# Substitutions in a nanobody against a folate pathway kinase

The surface covered by this nanobody combined an exposed helix, a neighboring strand and nearby loops. It belonged to 2-amino-4-hydroxy-6-hydroxymethyldihydropteridine pyrophosphokinase from Alphaproteobacteria. All complexes described here were modeled, so structures and binding outcomes alike are predictions rather than measurements.

Target sequence: MTELAKIYVALGANLPCDGLSPQETLTEALQRMSGRSVTPVSVSGYWTSPAWPDPARPAYVNAVAEIATDLSAGRLLRVLQDIEDGLGRERNMRWDSRTLDLDIVDYRGLVVDEAELTLPHPRAQERAFVLLPLQEIAPGWVHPVSKRGISELISCLSDEVLAETRPIR

Starting nanobody: EVKLVESGGGLVQPGGSLRLSCAASGSSEGFLIMGWYRQTPGKQRDLVADITLTGRTIYGDSVKGRFTISRDNTKNTVYLQMNSLKPEDTAVYYCYGLQPGQPLYWGQGTQVTVSS

Here is the predicted structure of the unmutated complex.
């Protein structure tokens, strides 16, 4: 099992309502994964991107992590959803809007197309805020469906999309 | 290069205490998370405890209330105070650290043995 293809999770958080920075929120999400039998084995640097669909909302901080786990893809998704919900609830947010997004990008190259689970993530190849951090930790990554390498996928993004996603130093 | 070096392991009687230290060298940047896993022969590594750069802690269920993790960010060092030790705590304890843009760093491990 330990020598199989890898699992990647995308993380995103925007500015907090109650005192934690987005970076601190992502760090706490990674820590909670460790407490749920999901071990982060590497994480990208942090990147910033505009909020969508309303760019007047706080910008996002994004990262991608490689994780190790014995959980199935479905159980992993539930753990990630629990962490999203727990952090939102514990932050005592004024709005019901969530400030943390955790998505499975690729689960060991599996291709799944179910109502509640689509792998690889259906829009990962369109998102600079996924591909740029993913490239930092997995420069040899190949999309499980298109079979295109990550450098090629990034080259297909528009200059505008790429310019809006910037590393945080 | 970044290295994690554990110290403080050894043999102790049940009910005793040990304090593990793990110092990181080769990097001036802080670790997002530092902590400890432990492993008994034939089993996977289990989370013991970890601590974020800002001090948030998580403990494995079997050690809550007995172990305390802390860190000194100026020294890139994490500490594990282990009290009320039980024979079940016998394991190799591995320090680990997570930095952005890097693979997870592991120490080489330190043996803790709890027996009469």
């Amino acid at each position: 099992m330990t020598e199989l293809a890898k699992i990647y999770v995308a993380l995103g958080a925007n500015l907090p309502c109650d005192g934690l920075s987005p970076q601190e929120t992502l760090t706490e999400a990674l820590q909670r994964m460790s407490g749920r039998s999901v071990t982060p084995v590497s994480v990208s640097g942090y990147w910033t991107s505009p909020a969508w669909p309303d760019p007047a909302r706080p910008a996002y901080v994004n990262a991608v992590a490689e994780i190790a786990t014995d959980l199935s893809a479905g159980r992993l998704l539930r753990v990630l959803q629990d962490i999203e919900d727990g952090l939102g609830r514990e932050r005592n947010m004024r709005w019901d809007s969530r400030t943390l997004d955790l998505d499975i990008v690729d689960y060991r190259g599996l291709v799944v197309d179910e109502a509640e689970l689509t792998l690889p993530h259906p829009r990962a190849q369109e998102r600079a805020f996924v591909l740029l951090p993913l490239q930092e930790i997995a420069p040899g990554w190949v999309h499980p469906v298109s079979k295109r390498g990550i450098s090629e996928l990034i080259s297909c993004l528009s200059d505008e999309v790429l310019a809006e996603t910037r590393p945080i130093r | 290069e970044v290295k994690l070096v554990e110290s403080g392991g050894g043999l102790v009687q049940p009910g005793g205490s040990l304090r593990l230290s793990c110092a990181a060298s080769g990097s001036s940047e802080g670790f997002l998370i530092m902590g400890w896993y432990r492993q008994t022969p034939g089993k996977q590594r289990d989370l013991v405890a970890d601590i974020t750069l800002t001090g948030r802690t998580i403990y494995g269920d079997s050690v809550k209330g007995r172990f305390t993790i802390s860190r000194d960010n100026t020294k890139n060092t994490v500490y594990l105070q282990m009290n009320s030790l039980k024979p079940e705590d016998t394991a190799v304890y591995y320090c680990y650290g997570l930095q952005p843009g890097q693979p997870l760093y592991w120490g080489q491990g330190t043996q803790v043995t709890v027996s009469s």

Numbering runs sequentially along each chain, not by an antibody scheme. The binder's CDR2 and I33 of CDR1 faced the target helix around Q31, while CDR3 formed backbone hydrogen bonds with the target strand at V41 and V43. Each candidate was built from, and compared with, the best design so far, called the baseline.

## L to P at position 98

Proline replaced L98 in CDR3, which rested against target V43. Edited this way, the binder was predicted to bind far less strongly, and the substitution was dropped. No reliable binding geometry emerged. Proline restricts the backbone and lacks an amide hydrogen, so it may have distorted CDR3 as well as removing leucine's contact.

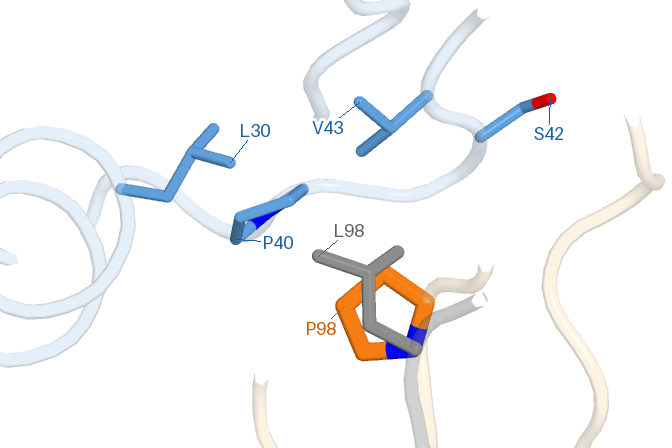
L to P at position 98, with the old side chain gray, the new one orange, and target L30, P40, S42 and V43 blue. These views use one predicted model apiece and draw its polar contacts as dashes; the text goes by what most predictions agree on, which may be fewer bonds.

## I to Y at position 33 and I to Q at position 58

Binder I33 lay against target T27, L30 and Q31, while I58 in CDR2 touched target Q31 and R32. With tyrosine and glutamine in their places, predicted engagement faded sharply, and the baseline stayed. The candidate could not be placed with confidence. A bulky ring may have crowded the helix, although the two effects could not be separated.

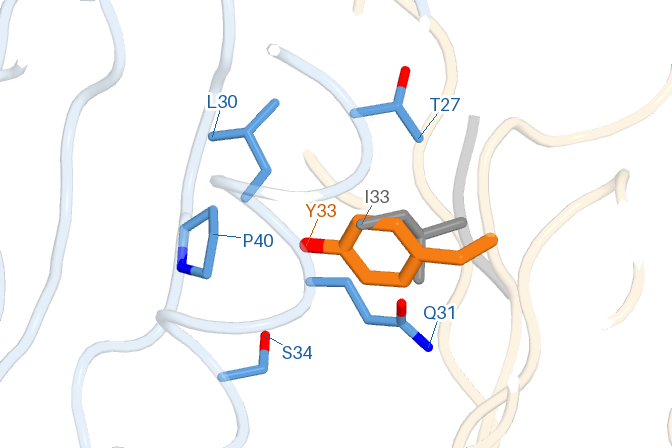
I to Y at position 33, near target T27, L30, Q31 and S34.

## I to L at position 58

Leucine alone replaced I58, the neighbor of target Q31 and R32. The modeled interface was plausibly more stable, and this candidate became the baseline. L58 kept the contact with Q31 but lost the one with R32. Moving the side chain's branch away from the backbone perhaps eased the fit against the helix.

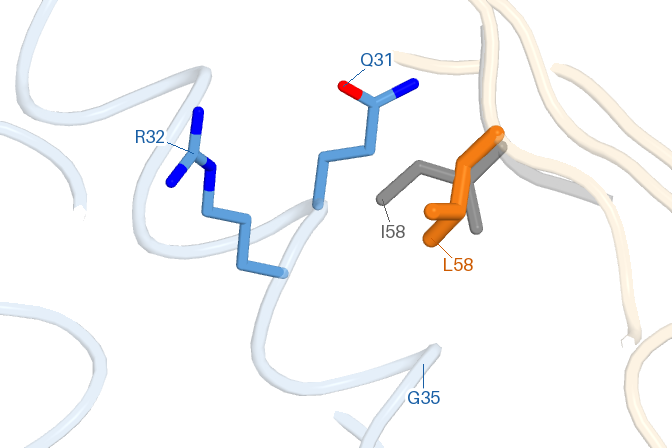
I to L at position 58, beside target Q31, R32 and G35.

## T to K at position 54 and L to W at position 104

T54 in CDR2 only grazed target E24, whereas L104 in CDR3 met target V41 through both packing and a backbone hydrogen bond. Lysine and tryptophan at these positions made the binder far inferior to the baseline in predicted binding, and neither was kept. The complex had no dependable arrangement. Tryptophan may have been too large beside the strand, outweighing any attraction between lysine and E24.

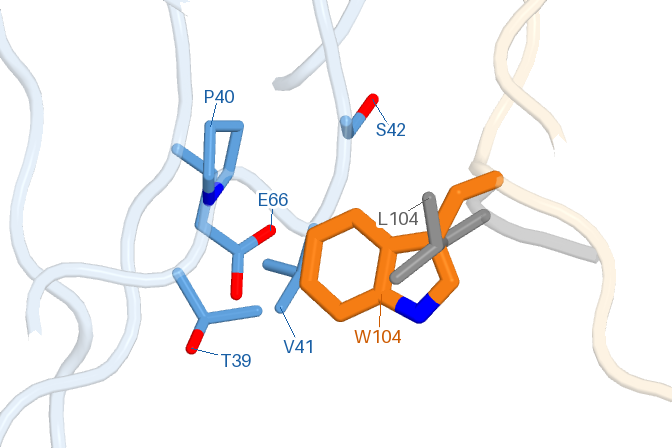
L to W at position 104, overlaid on the baseline pose near target T39, P40, V41 and S42.

## I to T at position 33 and G to S at position 101

This candidate altered the helix contact I33 together with G101 in CDR3, whose backbone bonded to that of target V43. It was predicted to underperform the baseline by a wide margin and was set aside. Its position on the target was uncertain. Threonine offers less nonpolar surface than isoleucine, and serine allows fewer backbone shapes than glycine, so either could have contributed.

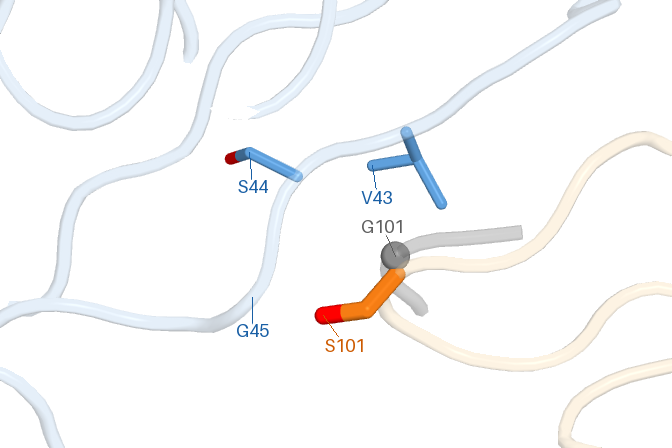
G to S at position 101, overlaid on the baseline pose near target V43, S44 and G45.

## I to L at position 33 and Y to L at position 96

Leucines replaced I33, which spanned target T27, L30 and Q31, and Y96 in CDR3, which brushed target S34. The edited binder was expected to bind less strongly, so the baseline held. L33 reached only Q31, and L96 had no persistent contact, although binder L32 gained one with target Y46. The lost helix contacts suggested that shape mattered at position 33, but position 96 may have shared the cost.

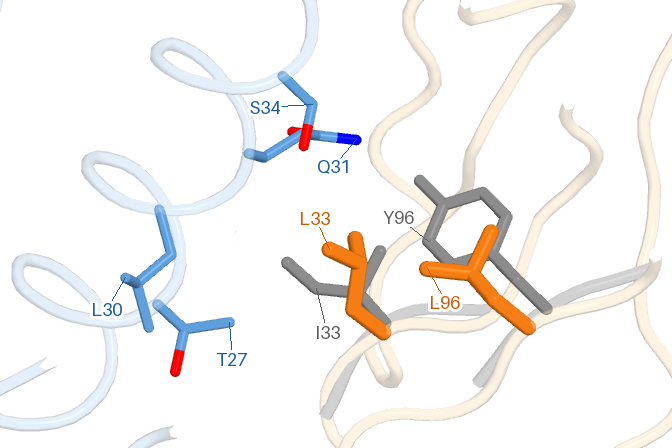
I to L at position 33 and Y to L at position 96, with target T27, L30, Q31 and S34.

## I to Q at position 51 and T to H at position 57

I51 and T57, both in CDR2, made only glancing contact with target Q31. The variant's computed engagement weakened, and it was not retained. Q51 and H57 touched Q31 just as lightly, so the contacts did not explain the loss.

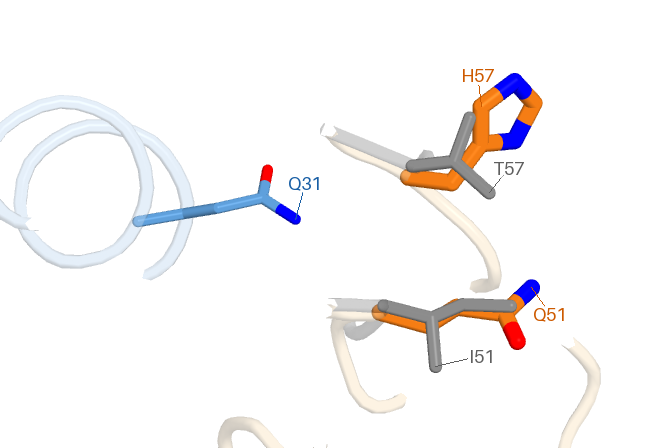
I to Q at position 51 and T to H at position 57, with target Q31.

## I to S at position 33

Serine alone replaced I33, which sat against target T27, L30 and Q31. The modeled interface was much less stable, and isoleucine stayed. No trustworthy placement was found. A small polar side chain probably could not cover this patch of helix, which fitted the earlier signs that isoleucine's size and shape suited it.

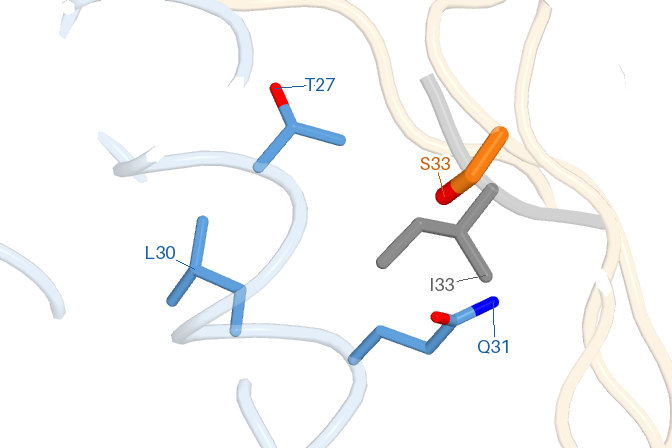
I to S at position 33, facing target T27, L30 and Q31.

## R to Y at position 56 and L to I at position 104

R56 in CDR2 formed a salt bridge with target E28 and a backbone hydrogen bond to Q31, but lay near the target's positive R32. Binder L104 met target V41. Substituting both left the candidate far inferior in predicted binding, and it was discarded.

Y56 kept the backbone bond, lay against E28 and Q31, and hydrogen bonded to R32. I104 preserved the V41 contacts, and binder L32 and D50 gained packing against target Y46 and Q31, respectively. The missing salt bridge or the altered branching at position 104 may have mattered, but the contacts did not account for so large a drop.

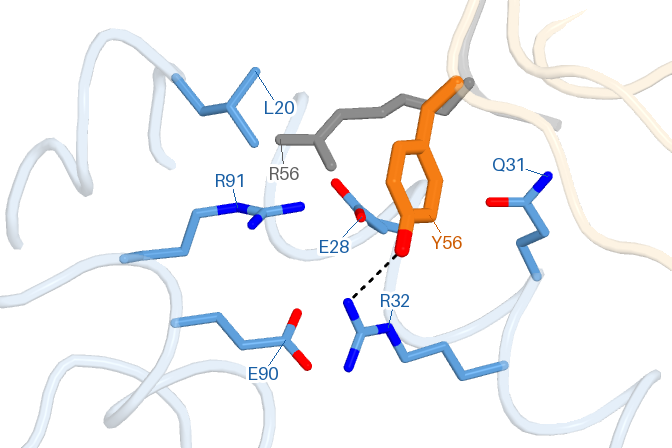
R to Y at position 56, among target L20, E28, Q31 and R32.

## R to E at position 56 and G to R at position 101

This candidate reversed the charge of R56, the partner of target E28, and enlarged G101, which bonded to the backbone of target V43. It outperformed the baseline in predicted binding, and both substitutions were carried forward. The backbone bonds survived, and R101 reached target G45 and E136. Since E56 put a negative charge near E28, the new arginine's contacts may have offset a repulsion, though neither substitution was tested alone.

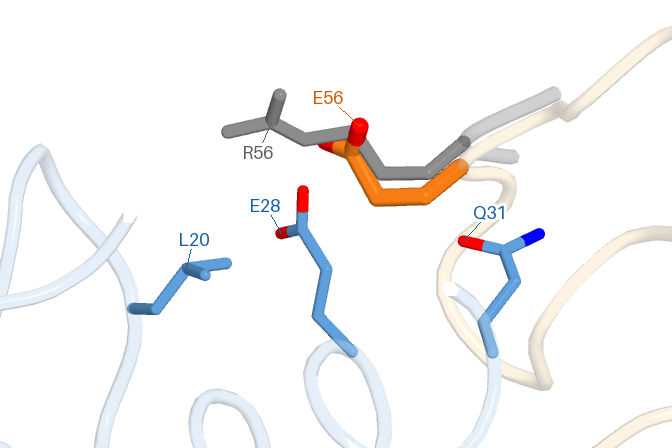
R to E at position 56, near target L20, E28 and Q31.

## T to Y at position 54

Tyrosine replaced T54, which in this baseline rested against target E24. The binder was predicted to bind more strongly and became the new baseline. Y54 contacted both E24 and T27 of the target, so its broad ring probably covered helix surface beyond threonine's reach.

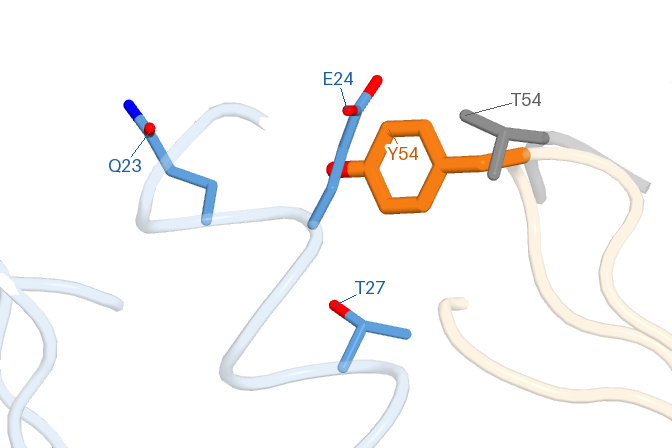
T to Y at position 54, beside target Q23, E24 and T27.

## L to S at position 58 and R to G at position 101

Binder L58 touched target Q31, while R101 bonded to the backbone of target V43 and leaned on E136. With both shortened, predicted engagement remained about steady, and the baseline was unchanged. S58 still met Q31, and G101 kept the backbone bond but lost E136. Neither longer side chain seemed essential, unless opposing effects had cancelled.

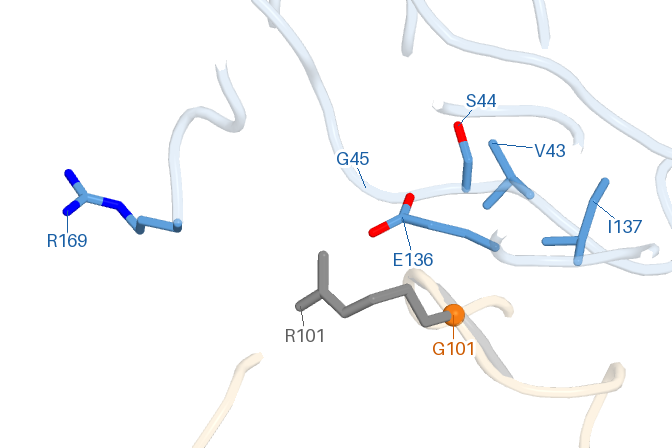
R to G at position 101, with target V43, G45 and E136.

## L to I at position 98 and R to Y at position 101

In CDR3, L98 lay against target S42 and V43, and R101 met target V43 and E136. After both substitutions, the computed interface was far less stable, and neither was adopted. I98 touched target P40 instead, while Y101 retained the backbone bond and contacted G45 and E136. The shifted packing at position 98 seemed the likelier cause, although losing the positive charge at position 101 could have contributed.

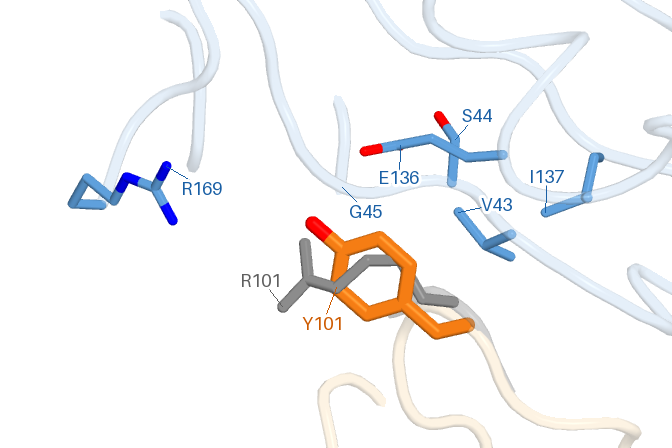
R to Y at position 101, with target V43, G45 and E136.

## S to I at position 28 and E to R at position 56

Binder S28 in CDR1 had no lasting target contact, while E56 sat against the like-charged target E28 and made a backbone bond to Q31. These substitutions made the binder superior in predicted binding, and both entered the baseline. R56 recovered its salt bridge with E28, and binder R101 gained one with target E136. I28 likewise made no lasting contact, so charge pairing was the more plausible explanation, though it was not isolated.

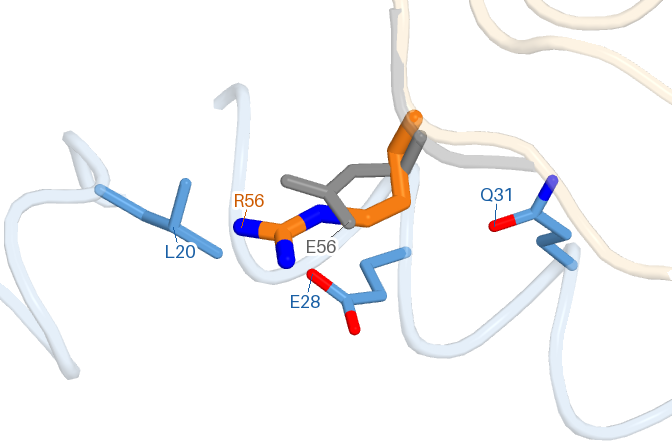
E to R at position 56, near target L20, E28 and Q31.

## D to T at position 50 and R to Y at position 56

In CDR2, D50 hydrogen bonded to target Q31, and R56 paired with target E28. The candidate carrying threonine and tyrosine roughly matched the baseline in predicted binding and did not replace it. T50 kept a hydrogen bond to Q31 and added a backbone bond. Y56 lost the salt bridge but touched target L20 and E28, and binder Y54 reached target Q23. These gains may have compensated, suggesting that tyrosine could be tolerated at position 56 in some settings.

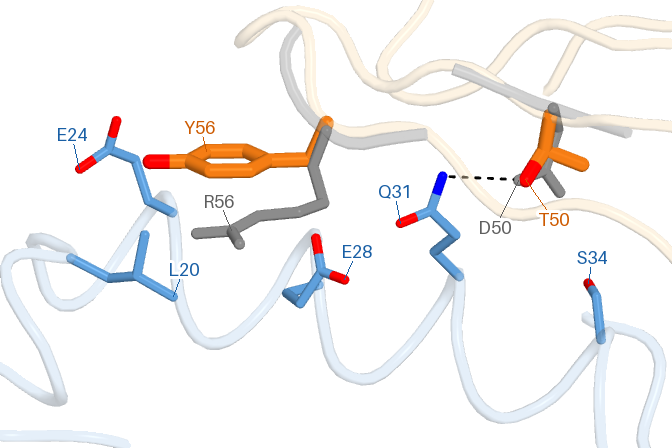
D to T at position 50 and R to Y at position 56, with target L20, E28 and Q31.

## The resulting design and the target's preferences

The best design carried S to I at position 28, T to Y at position 54, I to L at position 58 and G to R at position 101. It was predicted to bind far better than the starting nanobody, with a confidently modeled interface.

Final sequence: EVKLVESGGGLVQPGGSLRLSCAASGSIEGFLIMGWYRQTPGKQRDLVADITLYGRTLYGDSVKGRFTISRDNTKNTVYLQMNSLKPEDTAVYYCYGLQPRQPLYWGQGTQVTVSS

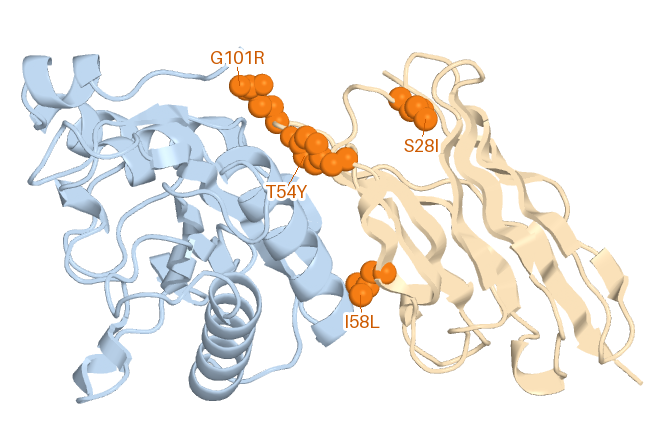
The whole final complex, with the target pale blue, the binder pale orange and side chains that differ from the start as orange spheres.

Along the target helix, the predictions favored isoleucine at binder position 33, tyrosine at 54 and leucine over isoleucine at 58. Target Q31 was the hub, contacted by binder positions 33, 50, 52, 56 and 58, with a hydrogen-bonding side chain at 50. Arginines at 56 and 101 complemented target E28 and E136, although each could be replaced in a paired substitution with little predicted change.

Along the target strand, the predictions favored leucines at binder positions 98 and 104, with backbone hydrogen bonds from 101 and 104 to target V43 and V41. They argued most directly against serine at 33 and proline at 98. Other replacements at 33, 98 and 104, and those at 51 and 57, also lowered predicted binding, but only paired substitutions supported that caution.